# Side-chain swaps in a nanobody against a DUF1905 protein

The target is a bacterial DUF1905 domain-containing protein, possibly just one domain of it. Its site combines hydrophobic and polar residues on strands and loops with a lysine on a helix.

Target sequence: VLKMPQVVCSVGEIFPGMHCLWVPDETVNSFGKQKRVIATAAKLQWHCAFNKSKTHGYYIYLNKEKFKELNLKNGSKIKIDFKADTTDLQ

Starting nanobody: QVQLQESGGGLVQAGGSLRLSCAASGRTFGIYYMGWFRQAPGTEREFVAAIDTSDSSTYYADSVKGRFTISIDKAKNTVYLQMNSLKPEDTAVYYCAAVSVRDGQIVGTYWGQGTQVTVSS

Folding the sequences together gives this model.
């Protein structure tokens, strides 16, 4: 089984207090119309979805718990593995 | 699916106070972020204040720190912005915003119609 390369994402905020990871366009486009994904970084794995910003491209939302657990700060970069999430939205 | 209704705007002299309210109705479950943005004519909409509805953490633009206070009544799904020591540069249309999150995904970003605040010198 081939191991897909991890994607480098930049840490930012959608609004003050709402953290996100900026995802390269080519990564999102490789998923076609599939917007729900499972993200993996370090020991964390979580459900999320690609969203489009009018001014900054694509992103995924990152809650405060994961922001703290991953020891992130705005402007830093992190490697993420994405895979399609075919589960129903809860 | 979420409706936001602002109230409390008006005309006030510099140094005065106003309290804005924003009531959320409709499918309000999952709202994790509510806040205020403002826009003066000829400018971009700018962040004013926000509150995380789960733990009541607050966030303020530097220009309003110490003068404005955001709070929430969770039972009413209503957020308030107490604006003290108002300055002419606070004149703007104030918009309420809310963000719903479910299962790691933003499922909605909602905006009110705005309420005018005018601060005369």
């Amino acid at each position: 089984v081939l191991k897909m390369p991890q994607v480098v994402c930049s840490v930012g905020e959608i609004f003050p207090g709402m953290h996100c990871l900026w995802v390269p366009d080519e990564t999102v486009n490789s998923f076609g119309k599939q917007k729900r994904v499972i993200a993996t970084a370090a020991k964390l794995q979580w459900h999320c979805a690609f969203n489009k910003s009018k001014t900054h491209g694509y992103y995924i939302y990152l809650n405060k718990e994961k922001f703290k657990e991953l020891n992130l700060k705005n402007g830093s970069k992190i490697k993420i593995d994405f895979k399609a999430d075919t589960t129903d939205l809860q | 699916q979420v409706q936001l209704q602002e109230s409390g705007g008006g005309l006030v002299q510099a140094g005065g106070s106003l309290r804005l309210s924003c009531a959320a109705s409709g499918r309000t479950f999952g709202i994790y972020y509510m806040g205020w943005f403002r826009q003066a004519p000829g400018t971009e909409r700018e962040f004013v204040a926000a509150i995380d509805t789960s733990d009541s953490s607050t966030y303020y633009a530097d220009s309003v720190k110490g003068r404005f206070t955001i709070s929430i009544d969770k039972a009413k799904n209503t957020v308030y912005l107490q604006m003290n020591s108002l300055k002419p540069e606070d004149t703007a249309v104030y918009y309420c915003a809310a963000v719903s999150v479910r299962d790691g995904q933003i499922v909605g970003t909602y905006w009110g119609q705005g309420t005018q605040v005018t601060v005369s010198s």

Every structure and binding verdict here is computed, and none is measured. Numbering is sequential along each chain.

At the start, the binder's CDR1, CDR3 and framework surround target F15, P16 and M18, while its CDR2 aspartates D52 and D55 pair with target K64. All swaps are in the binder. Each variant is made from and compared with the reference, the best design so far.

## D55R+Y59L+V101I

What does D55R+Y59L+V101I do?

Computed binding drops sharply, and the model cannot place the variant reliably. In the reference, binder Y59 lies against target P16 and G17, and binder V101 against target Y61. Arginine at 55 may repel target K64, though the swaps cannot be judged separately.

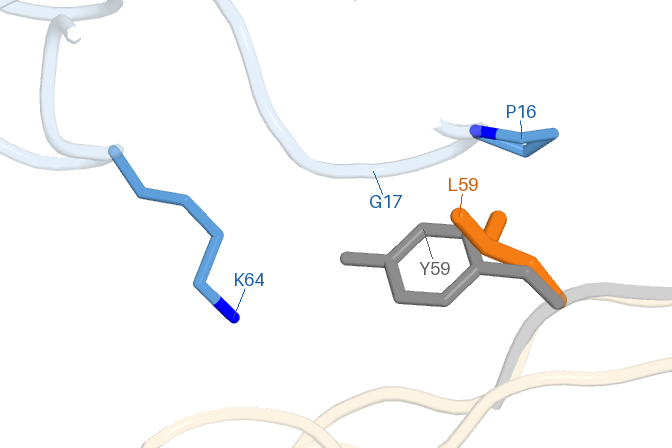
Y59L laid onto the reference pose, with the old side chain gray, the new one orange, and target P16, G17 and K64 blue. Only one of the repeated predictions is pictured each time, with dashes for its possible hydrogen bonds; only those that persist from model to model count as bonds in the text.

## G104D+I106F

How does G104D+I106F fare in CDR3?

Computed binding goes up, and this becomes the reference. Where glycine only grazed target Y61, aspartate hydrogen-bonds to target N63 and forms a salt bridge with K66. Position 106 leaves target M18 and Y61 for R36, A49 and L89, whose nonpolar portions plausibly suit a broad ring. Binder Q105 and V107 gain backbone hydrogen bonds to target N51, while binder R102 loses its hold on target L89 and Q90.

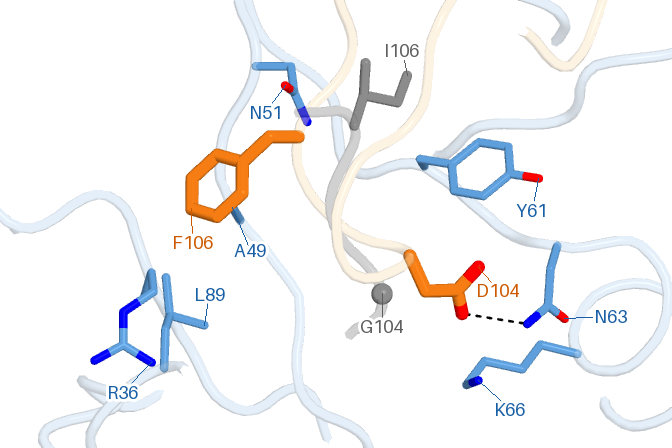
G104D+I106F with target R36, A49, N51, N63, K66 and L89.

## Y59W+V101R+F106L

What follows from Y59W+V101R+F106L?

The variant is far less likely to bind, by the model. Tryptophan still covers target P16 and G17 but lacks tyrosine's hydrogen bond to K64, and arginine stays against target Y61. Leucine only skims target A49 and N51, and binder D104 loses its salt bridge.

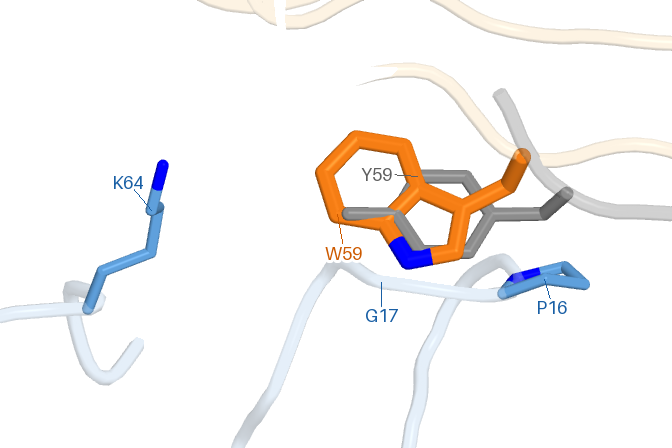
Y59W with target P16, G17 and K64.

## S57Y+Y59L+V101P

Where does S57Y+Y59L+V101P lead?

Predicted binding falls steeply, with no dependable placement. Tyrosine adds bulk to CDR2 near target K64, leucine removes the ring beside target P16, and proline restricts the CDR3 backbone near target Y61. Any of these could contribute.

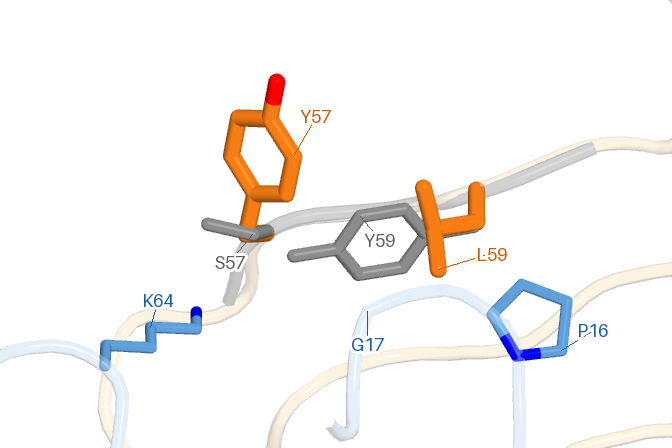
S57Y+Y59L laid onto the reference pose, with target P16, G17 and K64.

## D52Y+D104E+V107L

What happens with D52Y+D104E+V107L?

Computed binding goes far down. Tyrosine at 52 hydrogen-bonds to the backbone of target G17 but gives up the salt bridge to K64. Glutamate keeps the polar links to target N63 and K66, while leucine loses valine's packing against target M18, N51 and Y61. New hydrogen bonds apparently cannot cover these losses.

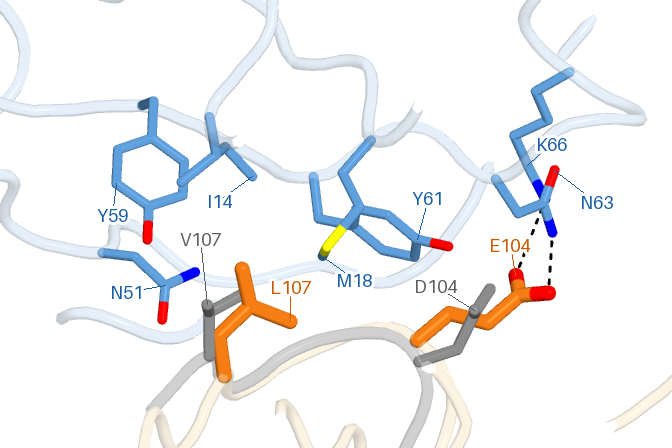
D104E+V107L with target M18, N51, Y59, Y61, N63 and K66.

## V101I+D103G+D104G

How does CDR3 take V101I+D103G+D104G?

Modelled binding is much weaker. Isoleucine adds contact with target M18, but position 104 loses target N63 and K66, and binder F106 leaves target R36 and A49. Two adjacent glycines may make the loop too flexible.

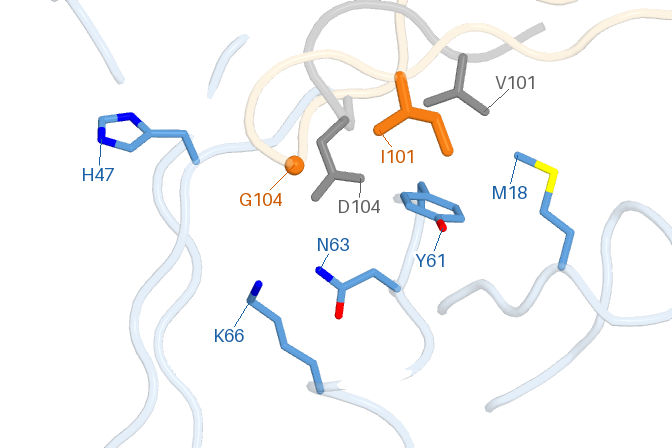
V101I+D104G with target M18, H47, Y61, N63 and K66.

## Y33T+F106A

What comes of Y33T+F106A?

The model finds binding far less likely. In CDR1, threonine meets target F15 and M18 but drops tyrosine's hydrogen bond to the backbone of G17. Alanine at 106 loses target R36, A49 and L89, probably because it is too short.

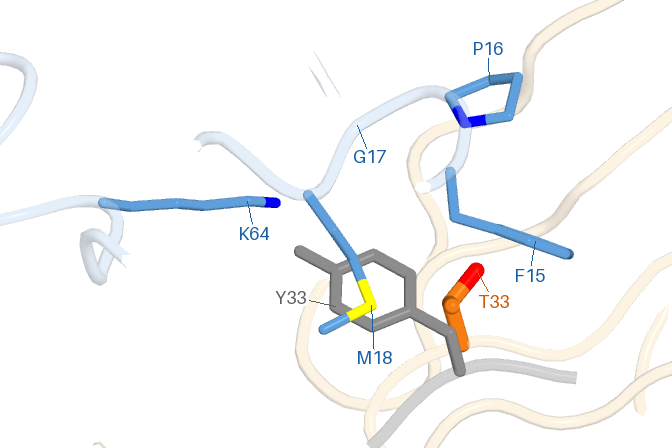
Y33T with target F15, G17 and M18.

## Y33Q

What does Y33Q do alone?

Computed binding stays about level, so the swap is not kept. Glutamine retains target M18 and hydrogen-bonds to the backbone of target P16 instead of G17. The ring at 33 seems dispensable.

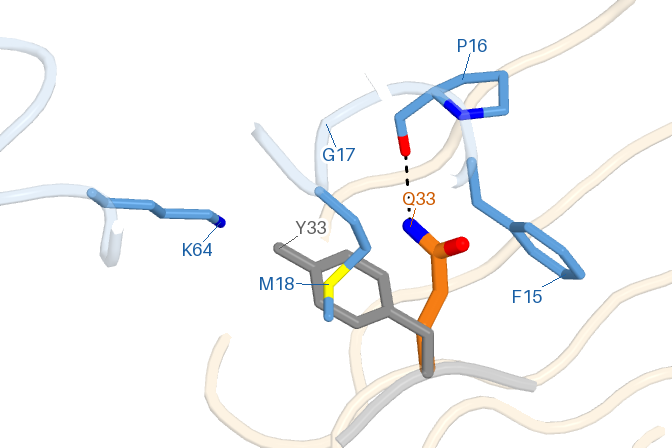
Y33Q with target P16, G17 and M18.

## S57A+F106L

How does S57A+F106L compare?

It brings a large fall in computed binding. Position 57 only brushes target K64 before and after. Leucine at 106 turns to target Y61, abandoning the ring's partners, and both CDR3 backbone hydrogen bonds to target N51 vanish. This suggests that phenylalanine helps position the loop.

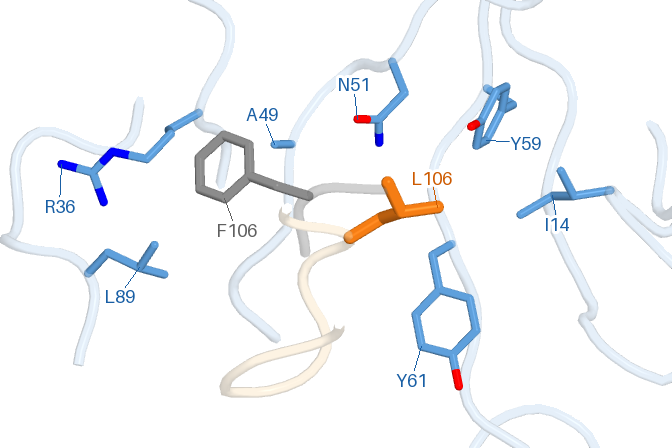
F106L with target R36, A49, N51, Y61 and L89.

## Y33S+R102K+D103L

What is the effect of Y33S+R102K+D103L?

The variant is more likely to bind, by the model, and all three swaps enter the reference. Serine sits against target F15 and gives up tyrosine's bond to G17. Binder Y32 now reaches target M18, and binder V107 reaches target I14. Positions 102 and 103 stay peripheral. A smaller residue at 33 may let its neighbours settle closer, but its share is not isolated.

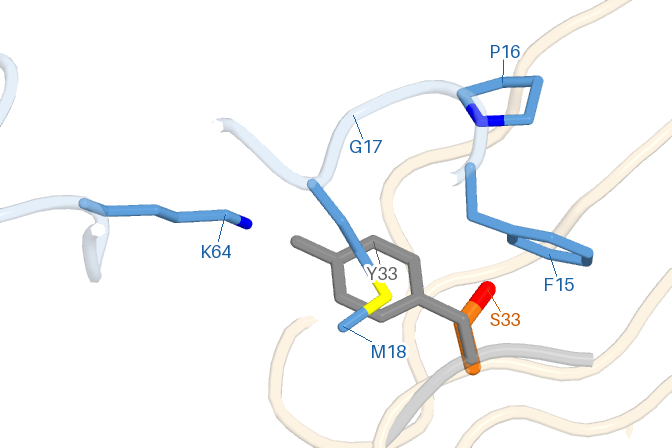
Y33S with target F15, G17 and M18.

## A50P+Y59H+D104N

What about A50P+Y59H+D104N?

Predicted binding plunges, and the complex is too uncertain to read. The swaps alter residues touching target F15, P16 and N63, respectively. Proline may distort the start of CDR2, while histidine shrinks a ring and asparagine removes a charge.

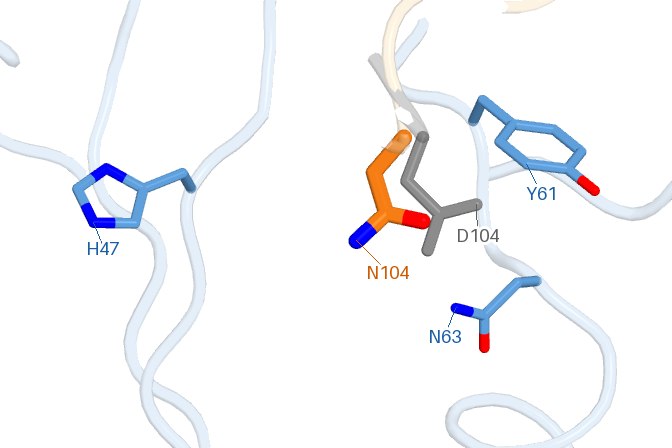
D104N laid onto the reference pose, with target H47, Y61 and N63.

## T53W

Does T53W change anything?

Computed binding goes down heavily, with no trustworthy placement. This CDR2 threonine has no lasting target contact, so contacts do not explain the result. Tryptophan's bulk might disturb the loop carrying binder D52 and D55.

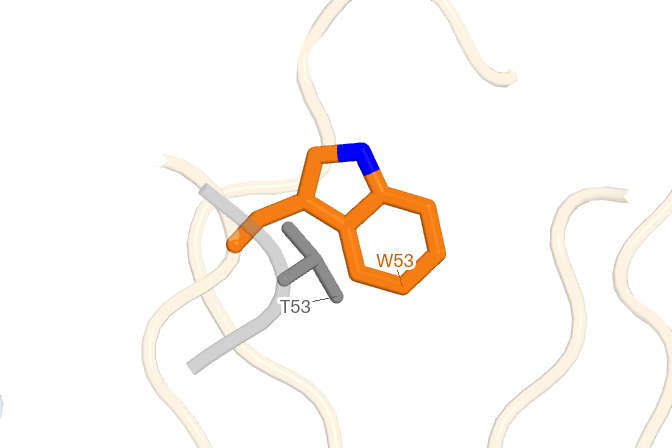
T53W, with no target residue close enough to draw.

## Y32N+D104G+V107R

How does Y32N+D104G+V107R turn out?

Binding becomes much less likely in the model, which settles on no clear arrangement. The swaps remove the ring against target M18, the aspartate bonded to target N63, and the valine nestled among target I14, Y59 and Y61.

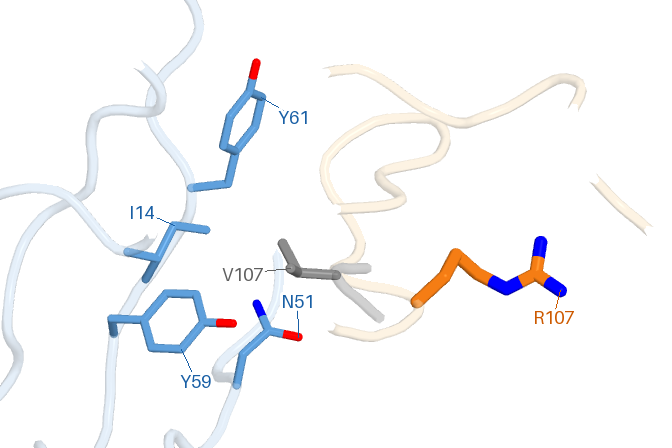
V107R with target I14, N51, Y59 and Y61.

## S56G

What does S56G do in CDR2?

Computed binding is essentially unchanged, and the reference stands. Neither serine nor glycine holds a contact with the target, which fits a side chain contributing little.

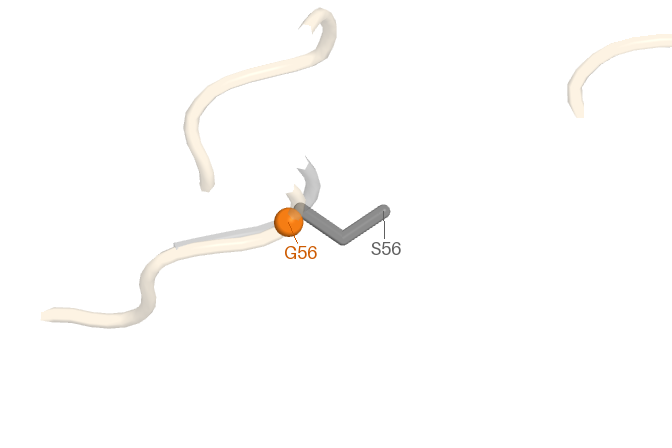
S56G, with no target residue near enough to show.

## Y32M+Q105S+V107K

Where does Y32M+Q105S+V107K leave the design?

Its computed binding is far lower, and its position on the target is uncertain. Methionine replaces the ring beside target M18, serine shortens the side chain lying along target H47 and C48, and lysine brings charge to a largely hydrophobic contact.

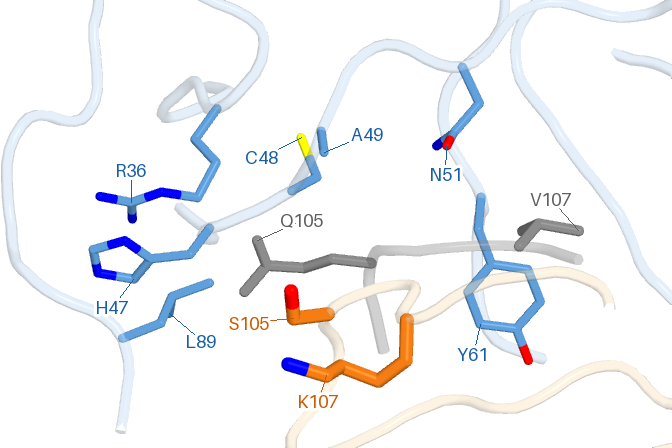
Q105S+V107K with target H47, C48, N51 and Y61.

## V107R

What does V107R do by itself?

This one swap sends predicted binding far down and leaves no reliable complex. Valine fits against target I14, N51, Y59 and Y61, a patch that probably cannot accommodate a long, charged side chain.

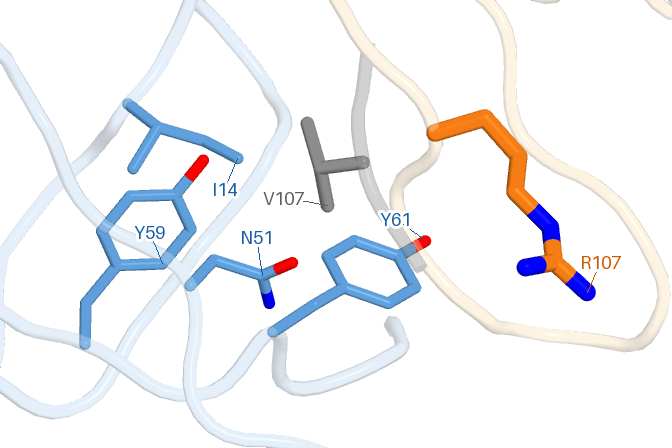
V107R with target I14, N51, Y59 and Y61.

## S33Y+D104G+F106L

What results from S33Y+D104G+F106L?

Modelled binding declines steeply. The binder shifts, and tyrosine hydrogen-bonds to the backbone of target P16. Glycine loses target N63, leucine trades target R36, A49 and L89 for N51, and binder Q105 loses its backbone bond. Added hydrogen bonds to target K64 seem not to compensate.

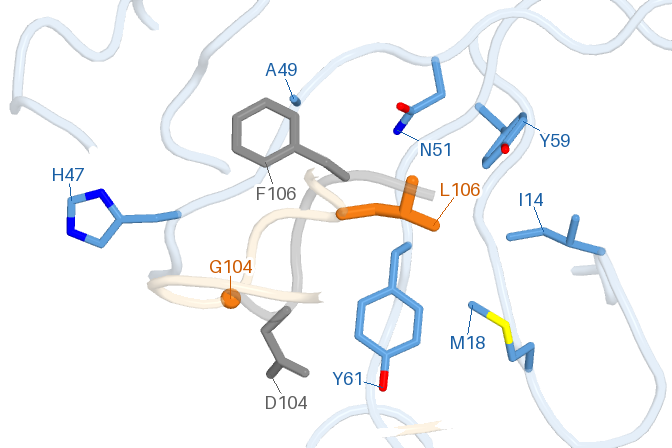
D104G+F106L with target H47, A49, N51 and Y61.

## G108R

How does G108R fare in CDR3?

Computed binding rises, and the swap joins the reference. Neither glycine nor arginine contacts the target consistently, although binder Y32 gains contact with target Y61. The contacts offer no direct explanation, but replacing glycine might steady the loop.

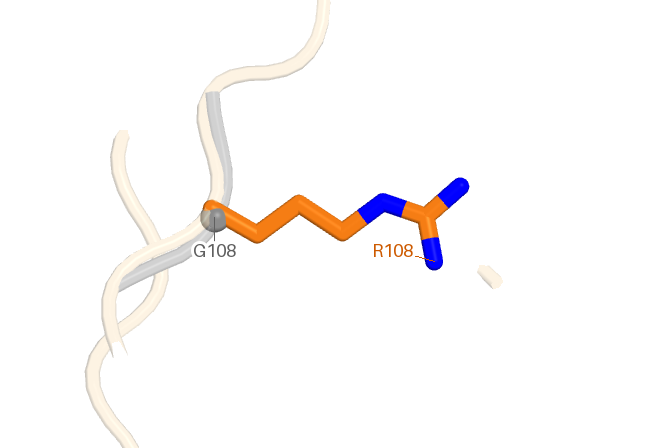
G108R, with no target residue close enough to draw.

## A50M+V107L

What happens with A50M+V107L?

The variant is less likely to bind, by the model. Methionine keeps alanine's contact with target F15, but binder S33 and A97 lose theirs, perhaps through crowding, as binder T109 gains one. Leucine retains target Y59, Y61 and the backbone bond to N51, yet loses packing against target I14 and N51.

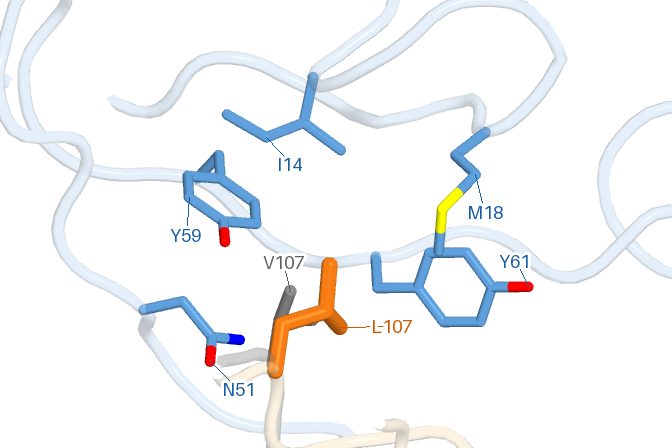
V107L with target I14, N51, Y59 and Y61.

## Y33S+R102K+D103L+G104D+I106F+G108R

The best design overall carries these six swaps. Its computed binding is far above the start's, and its interface is confidently predicted.

Final sequence: QVQLQESGGGLVQAGGSLRLSCAASGRTFGIYSMGWFRQAPGTEREFVAAIDTSDSSTYYADSVKGRFTISIDKAKNTVYLQMNSLKPEDTAVYYCAAVSVKLDQFVRTYWGQGTQVTVSS

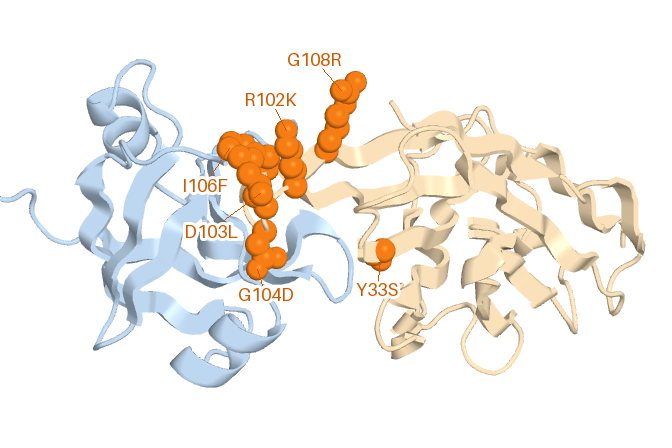
The final complex, with the target pale blue, the binder pale orange and side chains that differ from the start as orange spheres.

What does this target want from a binder?

In CDR3, the predictions favor aspartate at 104 beside target N63, phenylalanine at 106 against target R36, A49 and L89, and compact valine at 107 among target I14, Y59 and Y61. Backbone hydrogen bonds from binder 105 and 107 tie this stretch to target N51. Arginine is favored at 108, for unclear reasons.

Around target F15, P16 and M18, they favor small binder residues at 33, 50, 97 and 99, with aromatics at 32, 37, 47 and 59. Binder D52 and D55 supply negative charge for target K64.

The clearest swaps to avoid are V107R and T53W, each of which lowers computed binding alone. Shrinking binder F106, or replacing binder D52, D55, Y59 or D104, is also disfavored, though that evidence comes only from combined swaps.